An arginine juts from a helix at the edge of a largely hydrophobic patch on the target, preprotein translocase subunit SecD from Burkholderiales. Its partner here is a 94-residue helical minibinder. Every structure and every verdict on binding below comes from computation, and none from experiment.

Target sequence, possibly a single domain: MKAEAVLPDHVNRVEIDGVSIRKGTVAAFLASARVWTDAQAAAHAREEAERDLLDTLPSLRVLGLFDVLEIRDARLRAFVDAH

Starting binder: SLWKKRLKRVKLDVQGIDDEEFVDELGSAMIEALEYYIKKFKENPNDKELRKEFEEVGGFVSLVYFAFDDPGSETLKELKRVLRELFRELKKHS

Modelled complex:
Amino acid sequence: MKAEAVLPDHVNRVEIDGVSIRKGTVAAFLASARVWTDAQAAAHAREEAERDLLDTLPSLRVLGLFDVLEIRDARLRAFVDAH
Amino acid sequence: SLWKKRLKRVKLDVQGIDDEEFVDELGSAMIEALEYYIKKFKENPNDKELRKEFEEVGGFVSLVYFAFDDPGSETLKELKRVLRELFRELKKHS
């Protein structure tokens, strides 16, 4: 797949190494990470956020995002590193 | 990959930085990396190692741009313009 093929606005998914990457996956990761790290969030919301985080990790790893990004939150960093 | 090391200083503070700030920080770092490689490629377009790095950084940044999907971001609009310049230079010296 040519990388420039993802630039048109109508492209909503791309597949890399058998992994489907959705448009907006980083935003989804951030939203879920905020709930997961929020001490004030309800337990069920954090559990849902954890499942949502796990859903985004294969896409973000194949993207290579964590090769250029350092997660400051130690608990989130450990979670990402473990999965 | 040397370009990954140039970007690795970007830090994610999920509770301390909102989405717009994060997009601006990572986006600006990616623009700087792309502009560096565009300049180097124009200076030496026949360097095959440089061309490989140029294709790799262009590919990564295109995918991160896609994965953010923030149409209101001026930083991402600039990133898209710089990406298109990168691909023009690659085609020009194929």

Each round makes substitutions in the template, the best binder so far. Substituted residues always belong to the binder, and target residues are identified as such.

## Round 1

What follows from Val14Glu, Leu63Gln, Ala67Gly and Phe68Ala? Val14 touches target Ala33 and Arg34, and binder Leu63 meets target Ile16 and Leu63. Ala67 and Phe68 rest on target Val26.

Prediction: Predicted binding is far weaker, with no reliable pose. Losing so much hydrophobic surface is a plausible cause, though no substitution can be singled out.

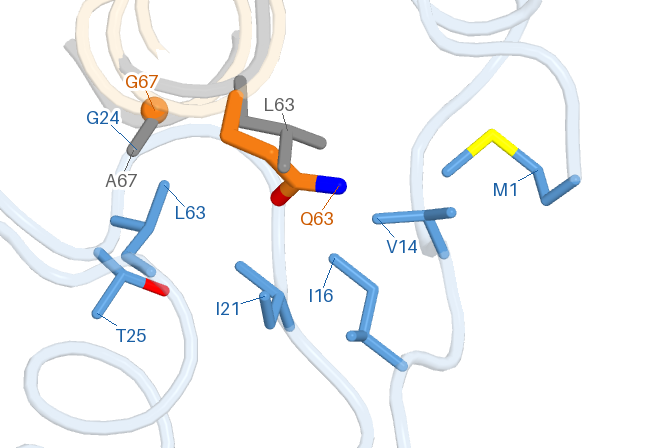
Leu63Gln and Ala67Gly are overlaid on the earlier pose near target Ile16, Thr25 and Leu63, with old side chains gray, new ones orange and target residues blue. The close-ups each come from a single predicted structure, whose polar contacts are dashed; the text goes by what most predictions agree on, which may be fewer bonds.

## Round 2

How does the binder fare with Leu12Tyr, Phe60Glu, Ser62Phe and Phe87Ile? Loop residue Leu12 touches target Leu30, Leu69 and Ile71, while Phe60 covers the patch around target Leu65. Ser62 meets target Ala3, and Phe87 meets target Glu4 and Leu7.

Prediction: It is predicted to bind far worse and cannot be placed confidently. A charge on a greasy patch and crowding by new rings may both contribute.

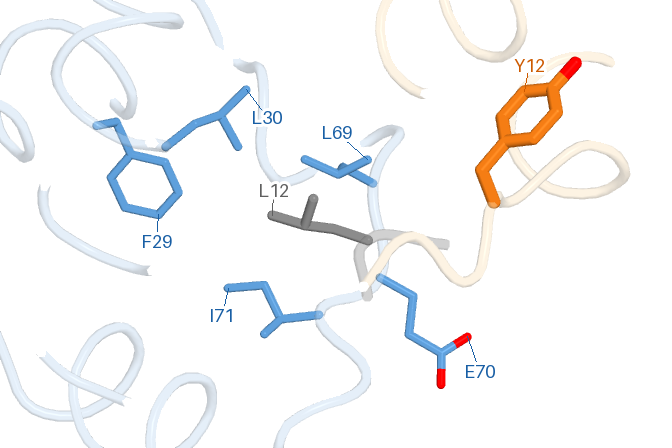
Leu12Tyr is overlaid on the earlier pose beside target Leu30, Leu69 and Ile71.

## Round 3

Lys4 forms a salt bridge with target Asp67, and Gln15 hydrogen-bonds to target Arg34 and Thr37. Asp69 touches target Lys23, and Phe87 touches target Glu4 and Leu7. What do Lys4Arg, Gln15Gly, Asp69Lys and Phe87Tyr do?

Prediction: Predicted binding is about the same, so the template stays. Arg4 and Gly15 lose those polar links, Lys69 shifts to target Gly24, and Tyr87 keeps the old ring's partners. The lost links seem dispensable.

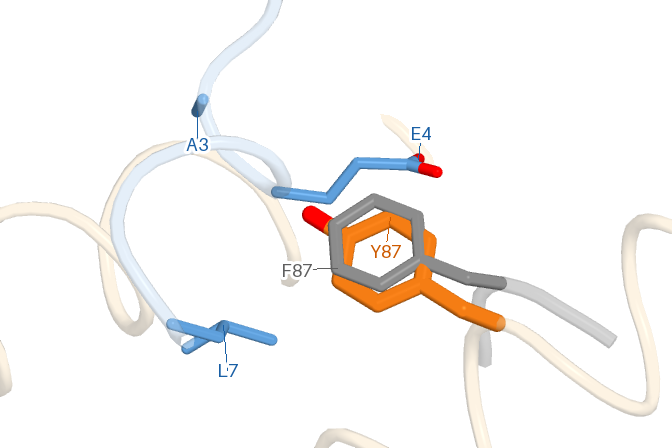
Phe87Tyr appears with target Ala3, Glu4 and Leu7.

## Round 4

Phe22, in helix 2, lies against target Leu30 and Leu69. What is the effect of Phe22Arg?

Prediction: The predicted effect is roughly neutral, and the substitution is dropped. Arg22 keeps only target Leu30, but a new salt bridge from binder Lys11 to target Glu70 may compensate.

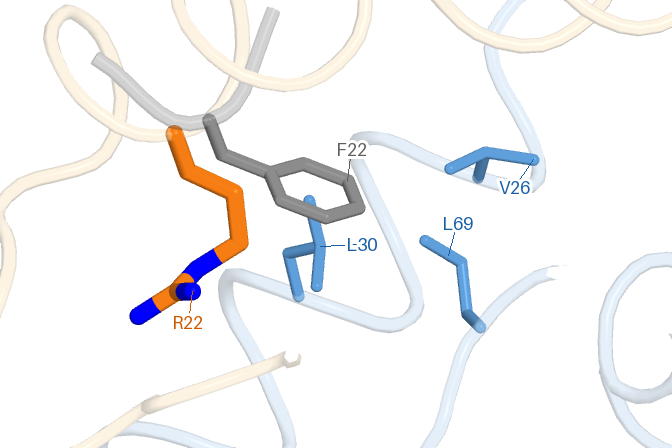
Phe22Arg is drawn with target Val26, Leu30 and Leu69.

## Round 5

What happens with Asp13Thr, Phe60Leu, Phe66Tyr and Arg84Met? Asp13 pairs with target Arg72, Phe60 covers target Leu65, and Arg84 touches target Leu7. Binder Phe66 sits in a pocket that includes target Val6, Val11 and Ile21.

Prediction: The predicted effect is strongly negative, and no dependable pose emerges. The pocket may be unable to accommodate a hydroxyl, but the other substitutions could matter as much.

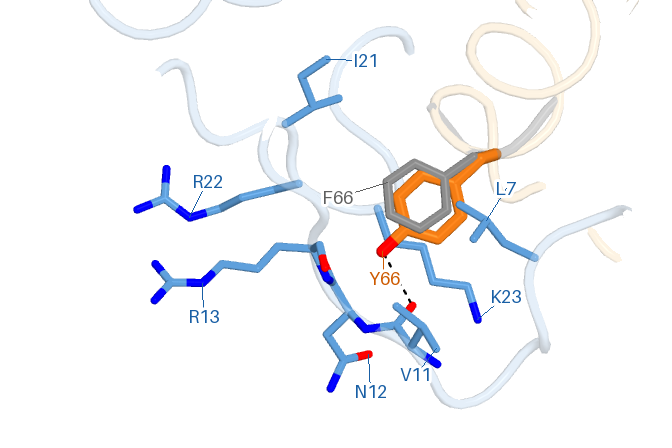
Phe66Tyr is shown among target Val11, Arg13, Ile21 and Lys23.

## Round 6

Loop residue Asp18 only grazes target Arg34. How does Asp18Ser compare?

Prediction: This variant is predicted to bind better and becomes the template. Ser18 is equally peripheral, but binder Val14 gains contact with target Thr37 and Leu76. Perhaps serine lets the loop settle closer.

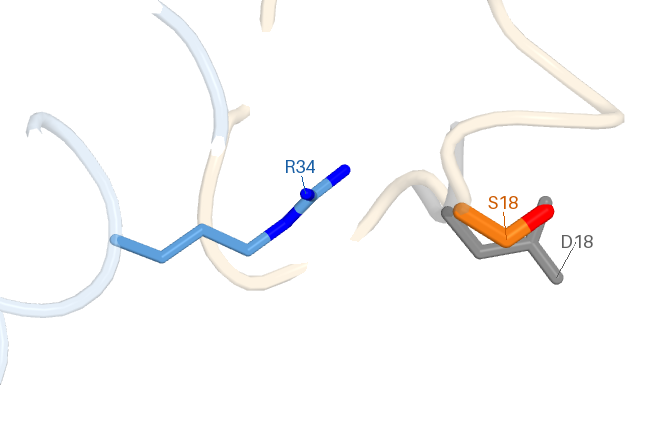
Asp18Ser appears beside target Arg34.

## Round 7

What does Phe22Tyr do to the ring that contacts target Leu30 and Leu69?

Prediction: Predicted binding is weaker. Tyr22 loses target Leu69, and binder Val10 loses a backbone hydrogen bond to target Val68. Arginine gives up that same leucine without penalty, so the cost may lie in fitting a rigid ring's added hydroxyl.

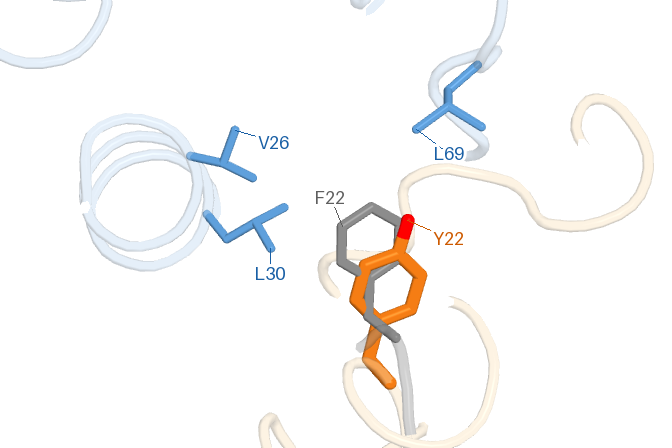
Phe22Tyr is shown with target Val26, Leu30 and Leu69.

## Round 8

Lys11 and Leu12 run alongside target Glu70 and Arg72, Ser62 meets target Ala3, and Lys80 bonds to target Leu7 and Asp9. What comes of Lys11Asn, Leu12Asn, Ser62Phe and Lys80Tyr?

Prediction: The variant is predicted to bind far worse, and its placement is uncertain. Polar Asn12 probably suits its hydrophobic surroundings poorly, though Ser62Phe, shared with round 2, is also suspect.

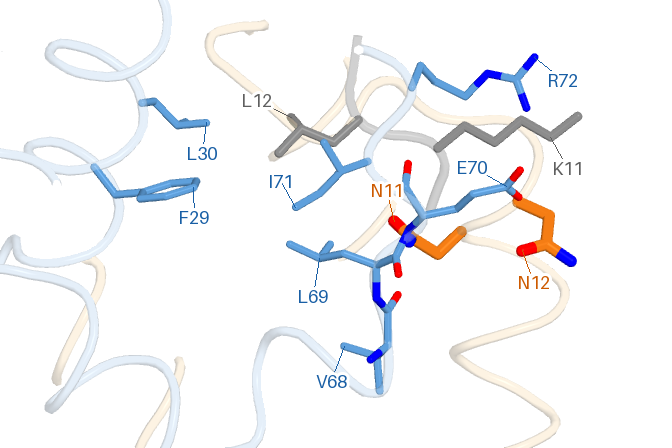
Leu12Asn and Lys11Asn are overlaid on the earlier pose near target Leu30, Glu70 and Ile71.

## Round 9

Arg84, in helix 4, leans on target Leu7. What does Arg84Met change?

Prediction: Predicted binding is essentially unchanged, and arginine stays. Met84 only brushes the leucine, suggesting that this contact contributes little.

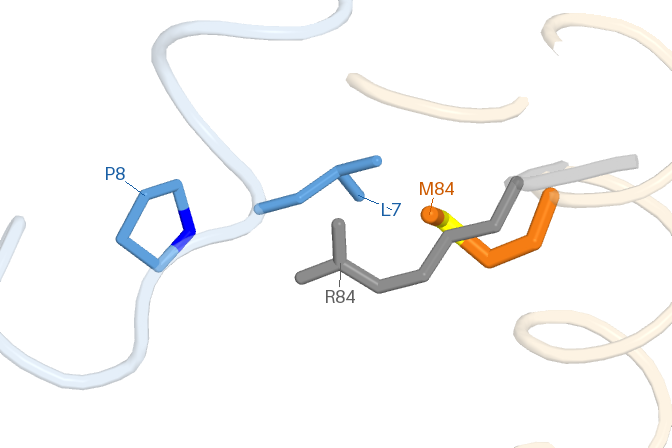
Arg84Met is drawn near target Leu7 and Pro8.

## Round 10

Leu26, in helix 2, scarcely reaches target Leu65, Val68 and Leu69. How does Leu26Tyr fare?

Prediction: The predicted effect is positive, and Tyr26 joins Ser18 in the template. Tyrosine rests on target Leu69 and hydrogen-bonds to the backbone of target Val68, so its extra length probably closes a gap.

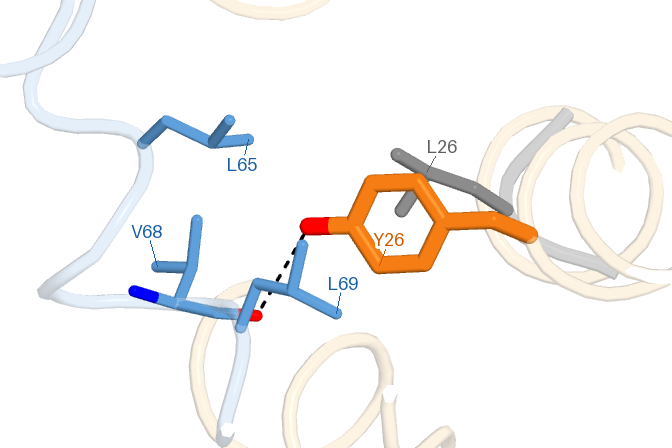
Leu26Tyr appears with target Leu65, Val68 and Leu69.

## Round 11

Loop residue Asp13 lies against target Arg72. What follows from Asp13Glu?

Prediction: Predicted binding is much weaker. Glu13 makes a salt bridge with that arginine, but binder Tyr26 loses its hydrogen bond and Gln15 its packing against target Thr37. The longer side chain may displace the loop, although the contacts hardly explain so large a drop.

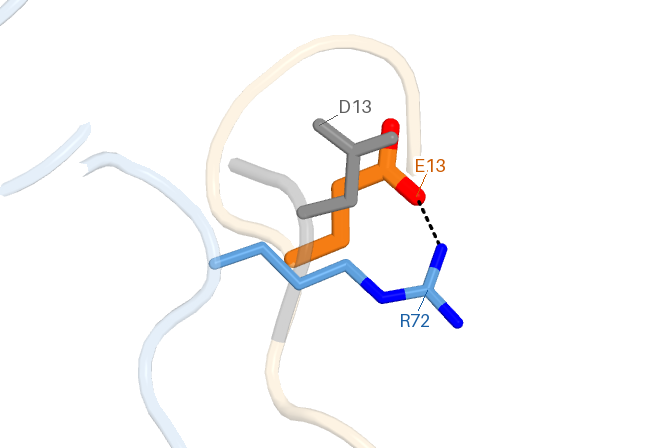
Asp13Glu is shown beside target Arg72.

## Round 12

Leu12 nestles against target Leu30, Leu69 and Ile71, with backbone bonds to target Glu70 and Arg72. What is the effect of Leu12Ile?

Prediction: The predicted effect is strongly negative. Ile12 keeps the backbone bonds but leaves target Leu30, while binder Val14 and Tyr26 lose hydrogen bonds to the target. Branching nearer the backbone may shift the loop in this particular template.

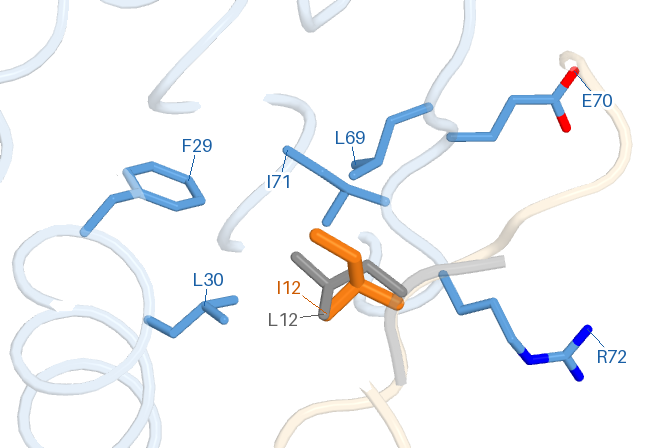
Leu12Ile is drawn among target Leu30, Leu69 and Ile71.

## Round 13

What do Leu12Ile, Asp19Tyr, Phe66Lys and Asp70Val do together? Leu12 touches target Leu30, Asp19 pairs with target Arg34, binder Phe66 fills its pocket, and Asp70 has no lasting partner.

Prediction: The combination is predicted to bind far worse. Ile12 keeps leucine's contacts and Val70 stays free, but Tyr19 trades the salt bridge for contacts around target Ala27. Lys66 loses much of the pocket and sits near target Lys23, so lost packing and repulsion are likely contributors.

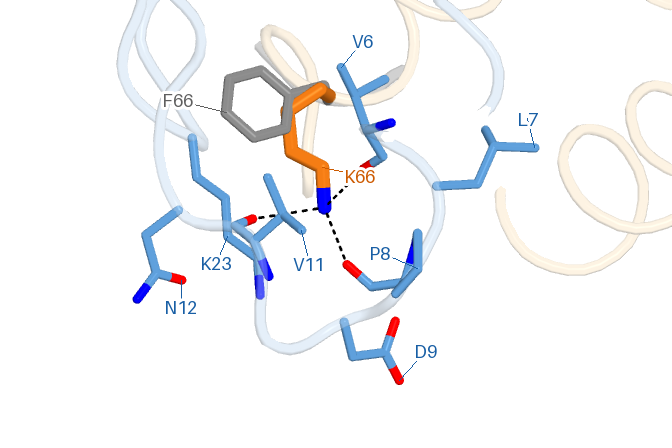
Phe66Lys appears with target Val6, Pro8, Val11 and Lys23.

## Round 14

Binder Val14 meets target Ala33 and Arg34, and Ser18 skims that arginine. Phe68 touches target Val26, and Asp69 touches target Lys23. How do Val14Trp, Ser18Gln, Phe68Tyr and Asp69Tyr fare?

Prediction: Predicted binding is far weaker, without a trustworthy pose. Every replacement is larger, so crowding is plausible, but its location is unresolved.

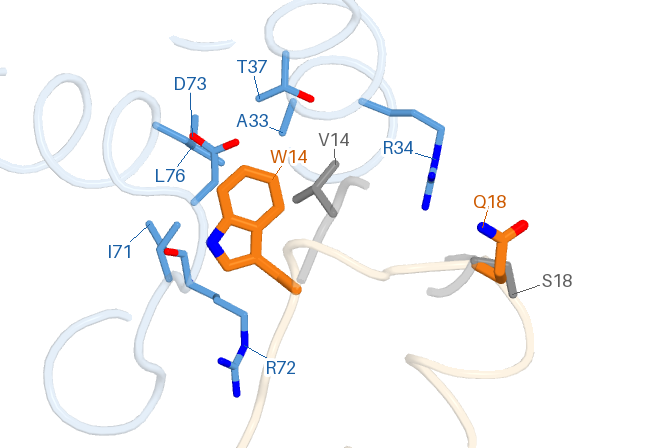
Val14Trp and Ser18Gln are overlaid on the earlier pose near target Ala33, Arg34 and Thr37.

## Round 15

From helix 3, binder Phe66 reaches target Val6 and the target stretches Val11 to Val14 and Ile21 to Gly24. What does Phe66Leu do?

Prediction: The variant is predicted to bind worse. Leu66 loses target Val11, Ile21 and Arg22, along with the backbone bond to target Gly24. Leucine is hydrophobic too, but apparently too small to fill the pocket.

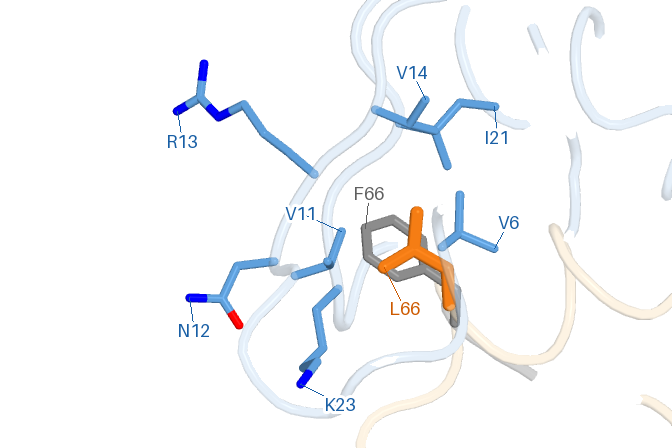
Phe66Leu is shown among target Val6, Val11, Val14 and Ile21.

## Round 16

What results from Leu12Ile, Ser18Thr, Tyr26Leu and Phe68Met? Leu12 and Tyr26 share target Leu69, and the tyrosine also bonds to target Val68. Ser18 grazes target Arg34, and Phe68 covers target Val26.

Prediction: Predicted binding is stronger, and all four substitutions enter the template. Ile12 exchanges target Leu30 for target Leu65 and Phe66. Leu26 keeps target Leu69 without the hydrogen bond, while Thr18 and Met68 retain their predecessors' partners. Given round 12, isoleucine seems to depend on its neighbours. The smaller Leu26 may make room for it, but no variant isolates that.

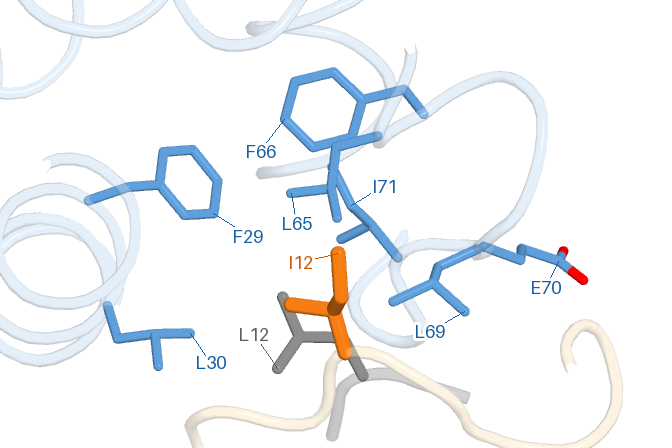
Leu12Ile appears with target Leu65, Phe66, Leu69 and Ile71.

## Round 17

Val10 skims target Leu69, and Met68 touches target Val26. Lys11 and Asp19 form salt bridges with target Glu70 and Arg34, respectively. What happens with Val10Met, Lys11Asp, Asp19Tyr and Met68Ser?

Prediction: The predicted effect is sharply negative. Met10 and Tyr19 gain packing, but both salt bridges vanish, Asp11 faces the like charge of target Glu70, and Ser68 hardly reaches target Val26. These losses probably outweigh the gains.

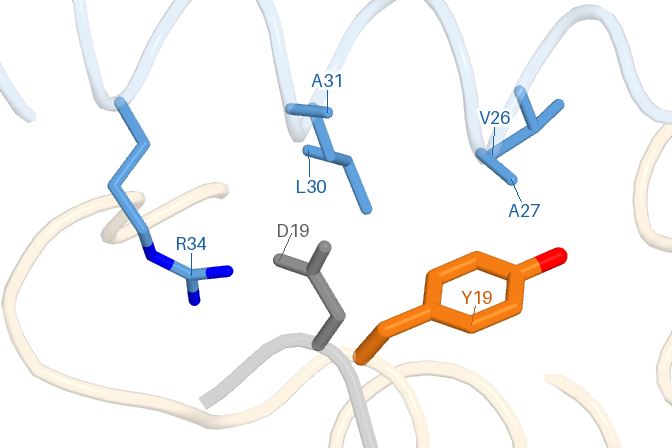
Asp19Tyr is drawn with target Val26, Ala27, Leu30 and Arg34.

## Round 18

How does the binder respond to Val14Ala, Leu63Ala, Ala67Gly and Arg84Leu? Val14 touches target Leu30, Ala33 and Arg34, and binder Leu63 meets target Met1, Ile16 and Leu63. Ala67 bonds to the target backbone from Gly24 to Val26, and Arg84 touches target Leu7.

Prediction: It is predicted to bind much worse. Ala14 keeps only target Ala33, and Ala63 only target Leu63. The backbone bonds of Gly67 slip along by a residue, while Leu84 holds its contact. Together, the smaller side chains probably leave the interface underfilled.

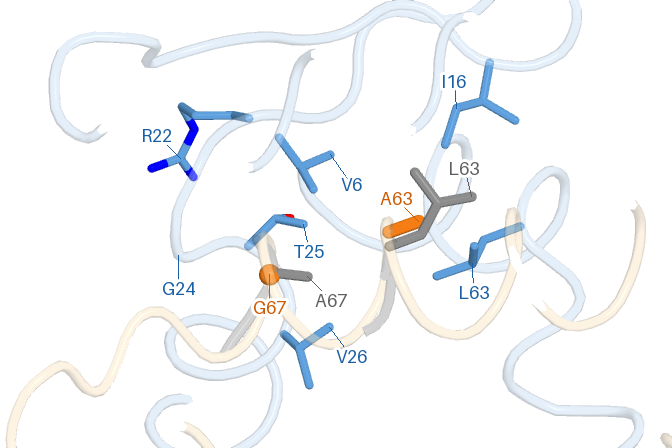
Ala67Gly and Leu63Ala appear near target Ile16, Gly24, Val26 and Leu63.

## What the predictions favor

The best design comes from round 16 and is predicted to bind far better than the start. Its net substitutions are Leu12Ile, Asp18Thr and Phe68Met.

Final binder: SLWKKRLKRVKIDVQGITDEEFVDELGSAMIEALEYYIKKFKENPNDKELRKEFEEVGGFVSLVYFAMDDPGSETLKELKRVLRELFRELKKHS

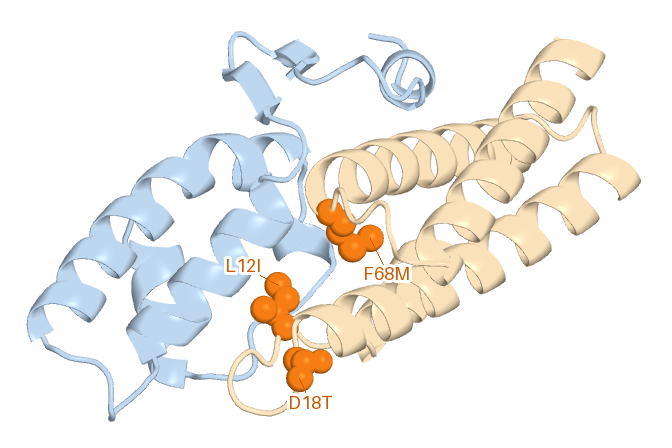
The final complex shows the target in pale blue and the binder in pale orange, with side chains that differ from the start as orange spheres.

The predictions favor two main gripping regions. In binder helix 3, phenylalanine at 66 fills the pocket by target Val11 and Ile21, and Ala67 pairs with the target backbone. Large hydrophobic side chains at 60, 63 and 68 appear to support them, though that evidence comes from combined substitutions.

The binder's first loop supplies the other grip. It favors leucine or isoleucine at 12, matched to its neighbours, aspartate over glutamate at 13, valine at 14, and a small, neutral, polar residue at 18. Nearby, Asp19 complements target Arg34, the arginine at the patch's edge. Positions 4, 15, 69 and 84 look more forgiving.

For predicted binding, avoid shrinking or charging the hydrophobic anchors, placing tyrosine at 22, crowding the loop, or setting like charges face to face. Even a conservative substitution needs judging in the template that will carry it.